Reading the interface of a minibinder against a ChsH2 OB-fold protein

The target was a ChsH2 C-terminal OB-fold domain-containing protein from Alphaproteobacteria, possibly just one domain of it: MHYVMVPEVFYQVQPLLFYQRKNEMFNLLKDVDSNEFWEGAKQNKLFIQKSTKSKKYFFYSRSFSGVEADEPFEWVESTGKGTIYSFTISHIPGGSEYYINKTPYVIGVILLEEGVRLMSNIVDCDHSSVEIGKKVKVVFKRLNNEIVLPCFTIV

The starting design was an 80-residue minibinder: SIEFYLKTKELAEKVKKKIEELEKEFKDDDEDDLDFDIYVKPKSDNSYKIEVDFTGDDDDDDDDEIEDPKFIILKYLMTL

Structure prediction before any mutation:
């Protein structure tokens, strides 16, 4: 198992939903701070963070939620529901093996009901049906024996 | 091609500027004549579509360490 120390765990968890580097093996970064998230995904639960001090929700990035850097938190299950804040449609695979046979594919910035933004694949839909503001819900896609990836679909 | 869909003109202008900055970074070392053709199109609901077409021959480019531009832009959108 590969261990990586990173100050911006946000990019590692979020990019694990979208493996983006060309020729880099798809490696999910599993560390103490992200283990609850990935174990939750195996159980079809989308975990996000909630400050035990301010009770505000966040997901790695604290800046939009107003959570101070040293506030303690717990992992809590999100409703998994949100809206599309923005999205991209890619007609090229990029560097990730995950996307080689999935063009065109859609990656969205999802605004969860809890006020948290999450970057994720938007799946199980015609890409032409995707629109800003549409309601989405989380679905869980098994990538292999170890990894279940949270994705979103239009409801 | 890669398409970005953005709620407001202000977001579209910021994203367009960011894409132009990325294009300059790809050209800084005379690597290739890879060009980003950037088209901004308003939509009927007052949202905006940005199309980015990559043109040019970069059959030699690649350094495997360059991040895919669309994820750079999506990460940028997470902050806006």
């Amino acid at each position: 198992m590969h261990y990586v120390m990173v100050p911006e765990v946000f990019y590692q968890v979020q990019p694990l939903l979208f493996y983006q580097r060309k020729n880099e093996m798809f490696n999910l970064l599993k560390d103490v701070d992200s283990n609850e998230f990935w174990e939750g995904a195996k159980q079809n639960k989308l975990f996000i963070q909630k400050s035990t001090k301010s009770k505000k929700y966040f997901f790695y990035s604290r800046s939009f939620s107003g959570v101070e850097a040293d506030e303690p938190f717990e992992w809590v299950e999100s409703t998994g529901k949100g809206t599309i804040y923005s999205f991209t449609i890619s007609h090229i695979p990029g560097g990730s093996e995950y996307y080689i046979n999935k063009t065109p594919y859609v990656i969205g910035v999802i605004l969860l009901e809890e006020g948290v933004r999450l970057m994720s694949n938007i799946v199980d839909c015609d890409h032409s049906s995707v629109e800003i503001g549409k309601k989405v819900k989380v679905v869980f896609k098994r990538l292999n024996n170890e990894i279940v990836l949270p994705c979103f679909t239009i409801v | 091609s890669i398409e970005f869909y953005l709620k407001t003109k202000e977001l579209a202008e910021k994203v367009k500027k960011k894409i132009e900055e990325l294009e300059k970074e790809f050209k800084d070392d005379d690597e290739d004549d890879l060009d980003f053709d950037i088209y901004v199109k308003p939509k009927s609901d007052n949202s905006y579509k940005i199309e980015v077409d990559f043109t040019g021959d970069d059959d030699d480019d690649d350094d495997d360490e360059i991040e895919d531009p669309k994820f750079i832009i999506l990460k940028y959108l997470m902050t806006l």

The site centred on the target strand running from Tyr85 to Ser90, the loop after it, and the nearby strand residues Tyr105, Ile107, Val109 and Met119. The binder's Ser1, Glu3 and Tyr5 made backbone hydrogen bonds with target His91, Ile89 and Phe87, while its second helix laid Lys70, Phe71, Leu74 and Met78 against the strands. Every structure and outcome here came from computational prediction, with no experimental check.

In round one, Leu6→Met/Phe71→Thr/Lys75→Tyr was predicted to be harmless, but no advance on the start. The small, polar Thr71 gave up the phenylalanine's contact with target Ile107, while Tyr75 found target Phe64 and Met6 stayed peripheral. As the binder resettled, its Leu74 also reached target Phe87 and Val109, so gains may have offset losses. The start remained the running best.

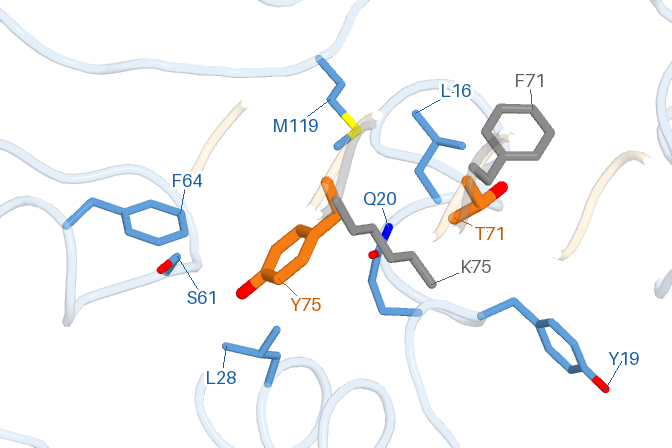
Phe71→Thr and Lys75→Tyr near target Phe64 and Met119, with old side chains in gray, new ones in orange and target residues in blue. Only one of the repeated predictions is pictured each time, with dashes for its possible hydrogen bonds; the discussion ignores those that don't recur across predictions.

Round two made the single replacement Leu74→Ile, which outperformed the start in silico and became the running best. Both side chains lay against target Thr88, Ile107 and Met119, but isoleucine branches closer to the backbone. The binder moved, bringing its Phe71 onto target Met119 and its Leu77 onto target Ser86, although Glu3 lost a hydrogen bond to target Thr88. The likely benefit was a better fit of shape, since size and hydrophobicity hardly changed.

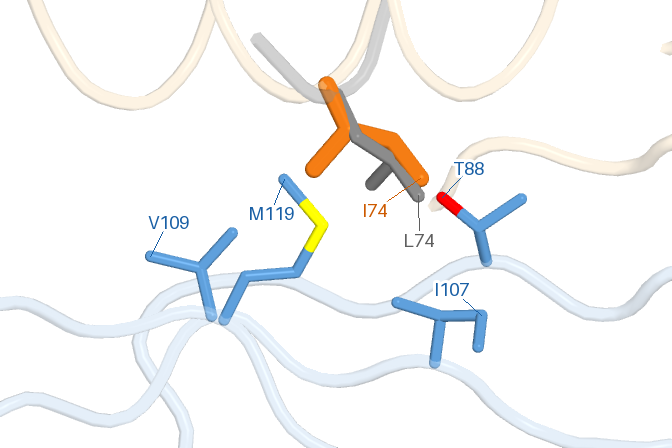
Leu74→Ile among target Thr88, Ile107, Val109 and Met119.

Phe4→His/Tyr5→Phe/Asp57→Glu, in round three, was predicted to be very harmful. His4 traded nonpolar contact with target Thr88 for hydrogen bonds to that residue and the target Phe87 backbone. Phe5 kept the tyrosine's contacts, and Glu57 stayed off the target. The binder shifted, and its Lys70 lost target Ser90 and the hydrogen bond to target Tyr105. New hydrogen bonds evidently did not guarantee a better design.

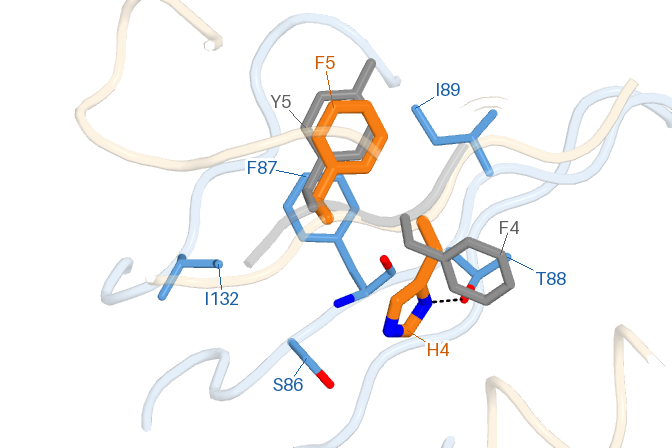
Tyr5→Phe and Phe4→His beside target Phe87, Thr88 and Ile89.

Round four, Leu6→Ile/Ile74→Val/Leu77→Val, underperformed badly in silico. Ile6 remained marginal, but each valine shortened a helix side chain at the interface. Val74 held only target Thr88, losing Ile107 and Met119, and Val77 no longer reached target Tyr85 or Ser86. Binder Lys70 also left target Ser90 and Tyr105. Trimming both positions together may have left the helix poorly seated.

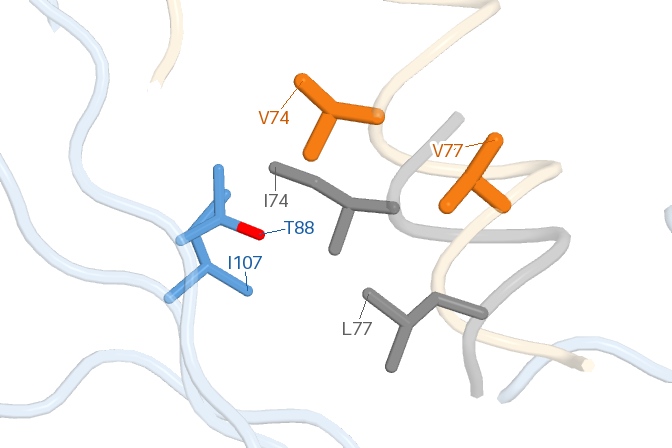
Ile74→Val and Leu77→Val with target Thr88 and Ile107, the old binder laid onto the new pose.

The fifth round brought Phe4→Tyr/Lys7→Val/Glu65→Lys, and the prediction was of severe harm. Tyr4 still met target Thr88, Val7 still met target Ile132, and Lys65 merely brushed target Val4. The binder's Phe71 and Leu77 lost their contacts with target Met119 and Ser86, but these modest changes did not explain so large a drop.

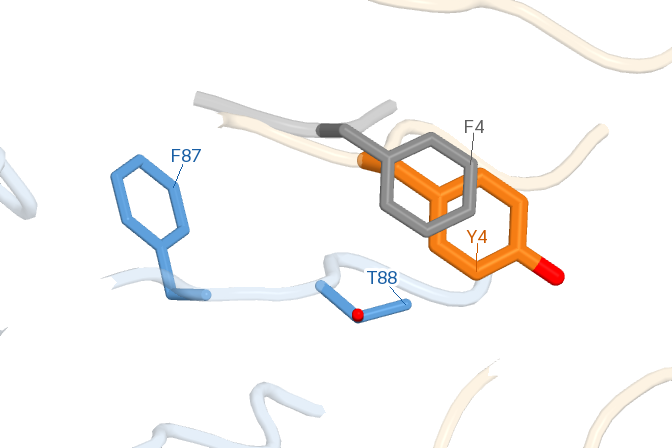
Phe4→Tyr next to target Phe87 and Thr88.

Round six tested Phe4→His alone, and it greatly underperformed the running best in silico. Where phenylalanine had rested on target Thr88, the variant had no reliable placement at all. This replacement was therefore damaging by itself and could account for round three. Histidine is smaller and more polar, which suggested a need for a large nonpolar ring here, perhaps also to support the binder's own fold.

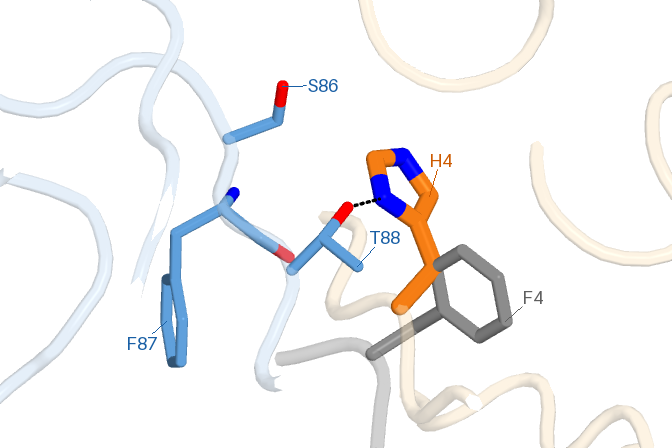
Phe4→His by target Ser86, Phe87 and Thr88.

For round seven, Phe4→Glu/Tyr5→Trp/Glu65→Leu was predicted to be highly harmful. The complex was too uncertain for new contacts to be read. A charge in place of the ring on target Thr88 was a plausible cause, though the bulkier Trp5, where tyrosine had met target Phe87 and Ile89, could have contributed. Leu65 could not be judged separately.

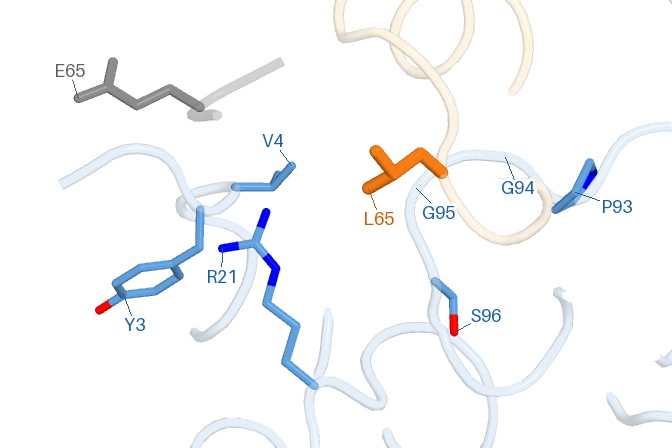
Glu65→Leu near target Val4, Arg21 and Gly94, the variant laid onto the earlier design's pose.

With Ser1→Thr/Ile2→Asn/Phe4→Leu, round eight underperformed by a wide margin in silico. Thr1 lost the backbone hydrogen bond to target His91, and Asn2 exchanged hydrophobic contact with target Ile92 for a hydrogen bond to target Ser90. Leu4 still touched target Thr88. The shifted binder also put its Asp45 near the like-charged target Glu131, so several causes were possible.

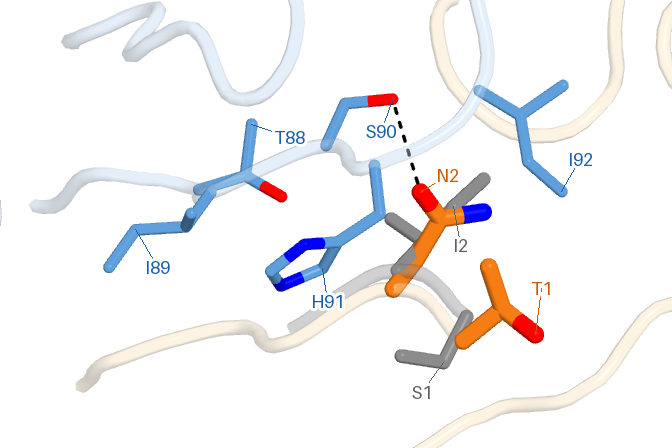
Ile2→Asn and Ser1→Thr along target Ser90, His91 and Ile92.

Round nine, Ser1→Met/Ile2→Val/Ile74→Val, was predicted to be harmless, leaving the running best in place. Met1 kept the bond to target His91, which uses only backbone atoms, and Val2 stayed on target Ile92. Val74 lost target Thr88 but held Ile107 and Met119. Valine could thus serve at binder position 74, at least in this company.

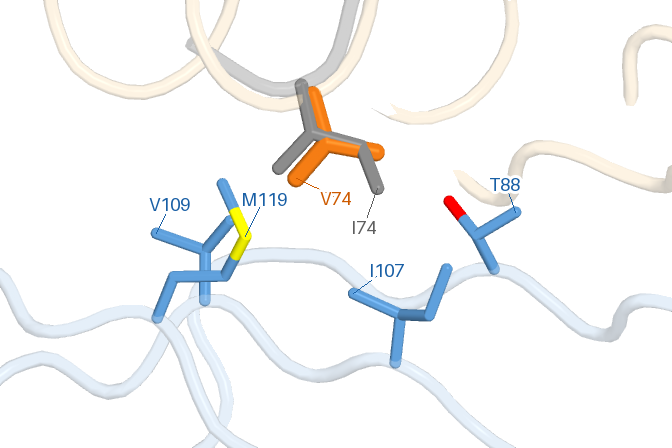
Ile74→Val facing target Thr88, Ile107, Val109 and Met119.

Leu6→Ile, on its own in round ten, made no real difference in silico and was not kept. Leucine had only grazed target Ser86 and Ile132, and isoleucine grazed just the latter. Together with round nine, this turned suspicion for round four toward Leu77→Val, or toward the combination of replacements.

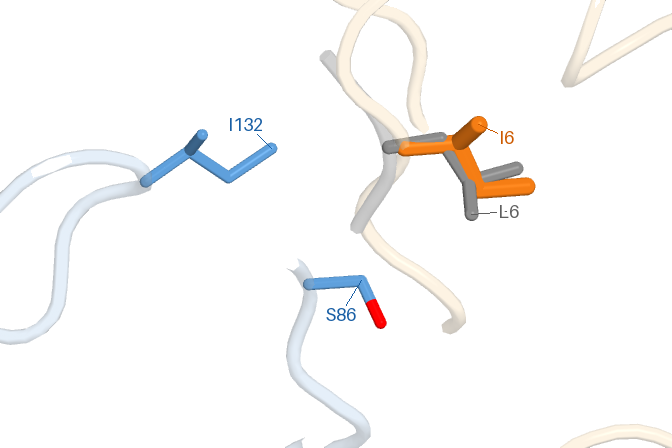
Leu6→Ile beside target Ser86 and Ile132.

In round eleven, Phe4→Asn/Glu67→Pro/Lys70→Arg was predicted to do great harm. No trustworthy arrangement of the complex emerged. Asn4 removed the ring from target Thr88, Pro67 constrained a loop position with no steady target contact, and Arg70 replaced the lysine that had bonded to target Tyr105. Losing Phe4 might have sufficed, so the round said little about the other two.

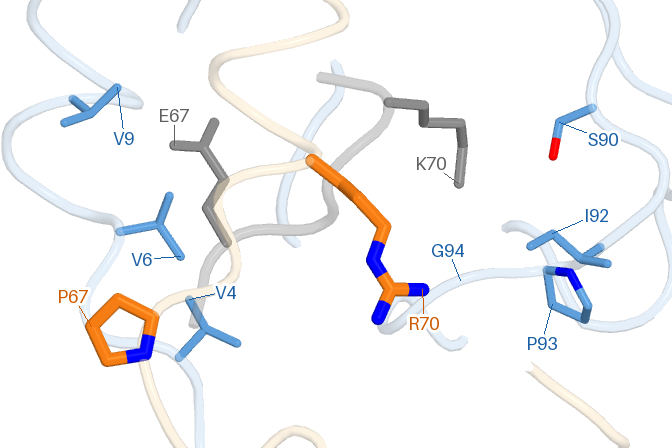
Lys70→Arg and Glu67→Pro near target Val9, Ser90 and Ile92, the variant laid onto the earlier design's pose.

Round twelve, Phe54→Leu/Lys70→Glu/Leu80→Gln, underperformed in silico. Despite its reversed charge, Glu70 hydrogen-bonded to target Tyr105 and Thr88, though it left target Ser90. Leu54 only skimmed target Ile92, as phenylalanine had, and Gln80 made a backbone hydrogen bond with target Tyr85. The binder's Phe71 and Leu77 came away from target Met119 and Ser86, so the polar gains may not have repaid looser helix packing.

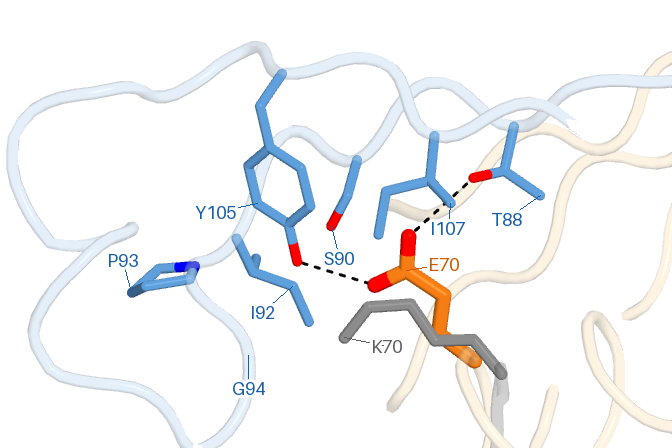
Lys70→Glu among target Thr88, Ser90 and Tyr105.

Next, in round thirteen, Ser1→Val/Leu11→Phe/Ile66→Met was predicted to be harmful. Val1 preserved the backbone bond to target His91, Phe11 remained at the fringe of target Tyr85, and Met66 gained a backbone hydrogen bond with target Arg21. The same Phe71 and Leu77 contacts vanished again, but nothing clearly tied the decline to one replacement.

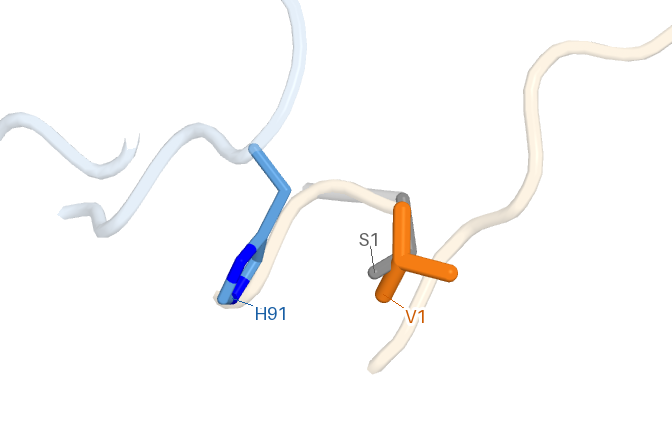
Ser1→Val against target His91.

The replacements of round fourteen, Tyr5→Phe/Leu11→Asn/Phe71→Leu, underperformed the running best in silico. Phe5 reproduced the tyrosine's contacts with target Phe87 and Ile89, and Asn11 stayed marginal. Leu71, however, lost target Ile107 and Met119, and neighbouring Lys70 lost its packing against target Ser90 and Tyr105. The missing ring may have mattered, although round one had tolerated threonine there, with Tyr75 alongside.

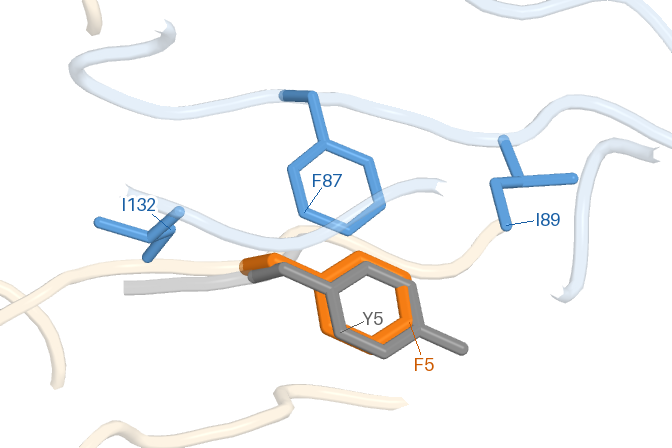
Tyr5→Phe with target Phe87, Ile89 and Ile132.

Round fifteen introduced Glu3→Phe/Leu11→Arg/Asp64→Met, a set predicted to be harmful. Phe3 kept the backbone pairing with target Ile89, but could only lean on target His91, where glutamate had made a hydrogen bond. Arg11 gained a hydrogen bond to target Tyr85, and Met64 made no lasting contact. Binder Lys70 abandoned target Ser90 and Tyr105 for the target Pro93 backbone. These losses apparently outweighed the gains.

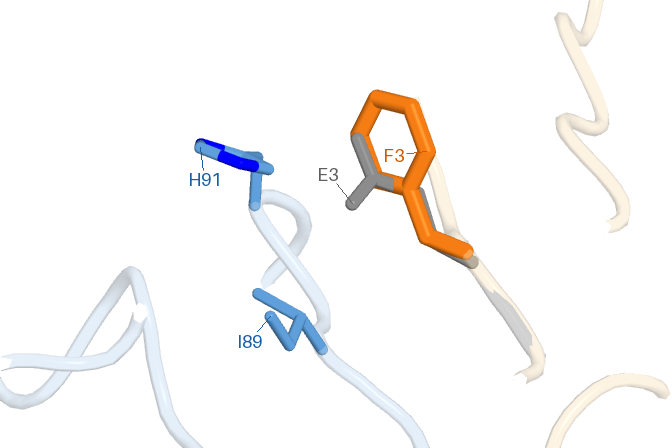
Glu3→Phe beside target Ile89 and His91.

Glu3→Met/Phe71→Tyr/Leu80→Tyr underperformed heavily in silico in round sixteen. Tyr71 retained target Ile107 and Met119, reached target Leu17 and hydrogen-bonded to target Gln20, while Tyr80 made a backbone bond with target Tyr85. Against that, Met3 lost the hydrogen bond to target His91, and the backbone bond with target Arg117 passed from binder Met78 to Leu77, suggesting that the helix had slipped.

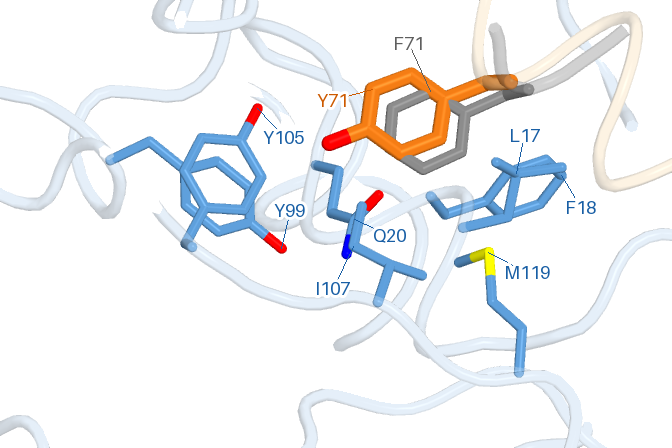
Phe71→Tyr surrounded by target Leu17, Gln20, Ile107 and Met119.

Round seventeen isolated Phe71→Tyr, which was predicted to be harmless but brought no gain and was not kept. The ring lay on target Ile107 and Met119 as before, this time without the bond to target Gln20. The extra hydroxyl seemed tolerable, so the previous round's loss more likely came from Met3, Tyr80 or the combination.

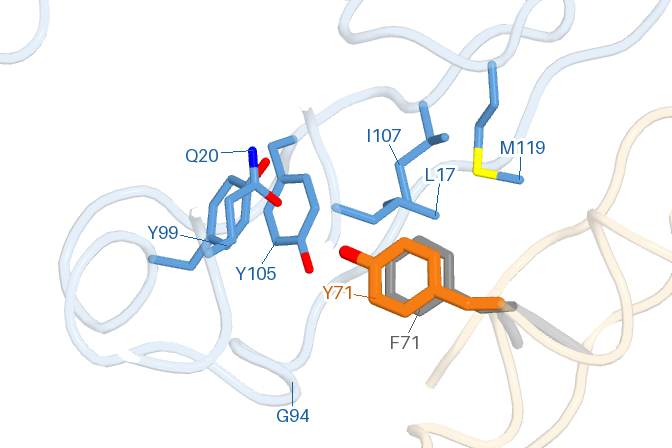
Phe71→Tyr near target Tyr99, Ile107 and Met119.

In round eighteen, Ser1→Glu/Asp62→Tyr/Glu65→Leu was predicted to be helpful, and it became the running best. Glu1 kept the backbone bond to target His91. Binder positions 62 and 65 had lacked steady contacts, but now Tyr62 lay against target Ile92 and Gly94, and Leu65 made a backbone hydrogen bond with target Lys22. Binder Asp63 also bonded to the backbone of target Gly94 and Gly95. Glycines leave the backbone accessible to a ring or a carboxylate, and engaging this loop probably helped, though no single replacement could take the credit.

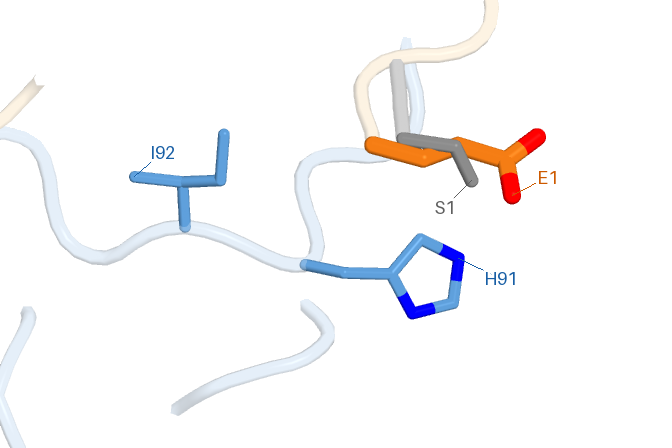
Ser1→Glu next to target His91 and Ile92.

Round nineteen, Ile2→Val/Phe54→Leu/Asp68→Val, underperformed that design sharply in silico. The smaller Val2 and Leu54 both lost target Ile92, and Val68 met target Tyr19 where aspartate had met target Lys22. Binder Tyr62 left the target loop, and Asp63 lost its bond to target Gly94, although binder Ile66 moved onto target Ile92. Val2 had been tolerated in round nine, so the trouble may have lain in shrinking both hydrophobic side chains together, or in removing Asp68.

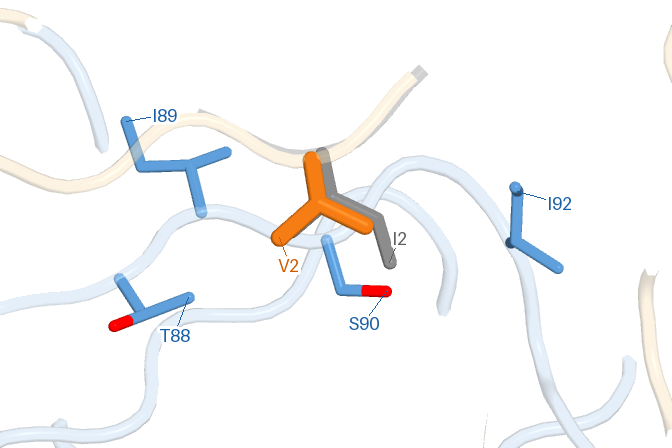
Ile2→Val alongside target Thr88, Ile89, Ser90 and Ile92.

The best design overall came from round eighteen and carried Ser1→Glu/Asp62→Tyr/Glu65→Leu/Leu74→Ile. It far outperformed the start in silico, with a confidently modelled interface: EIEFYLKTKELAEKVKKKIEELEKEFKDDDEDDLDFDIYVKPKSDNSYKIEVDFTGDDDDDYDDLIEDPKFIIIKYLMTL

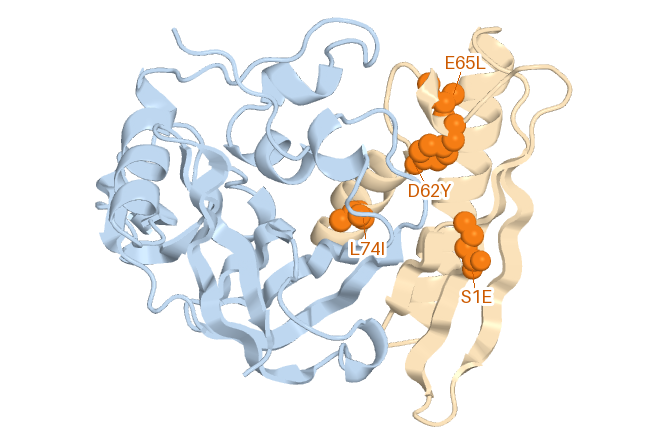
The final complex, with the target in pale blue, the binder in pale orange and the side chains that differ from the start as orange spheres.

So what did this target want? The predictions favored backbone pairing with target Phe87, Ile89 and His91, through binder positions 5, 3 and 1. Position 1 kept its bond with several side chains, while position 3 seemed to suit a hydrogen-bond acceptor such as glutamate, and position 5 an aromatic ring. Phenylalanine at position 4, over target Thr88, looked hardest to replace. Every variant lacking it fared far worse, though only histidine was tested alone.

On the helix, the predictions favored isoleucine at 74, phenylalanine or tyrosine at 71 and the unchanged Met78, together covering target Ile107, Val109 and Met119, with Lys70 reaching target Ser90 and Tyr105. They also favored surrounding target Ile92 with binder Ile2, Phe54 and Tyr62, while Asp63 bonded to the adjoining glycines. The changes to avoid, on this computed evidence, were replacing Phe4, shrinking several hydrophobic contacts at once, and giving up nonpolar packing for an extra hydrogen bond.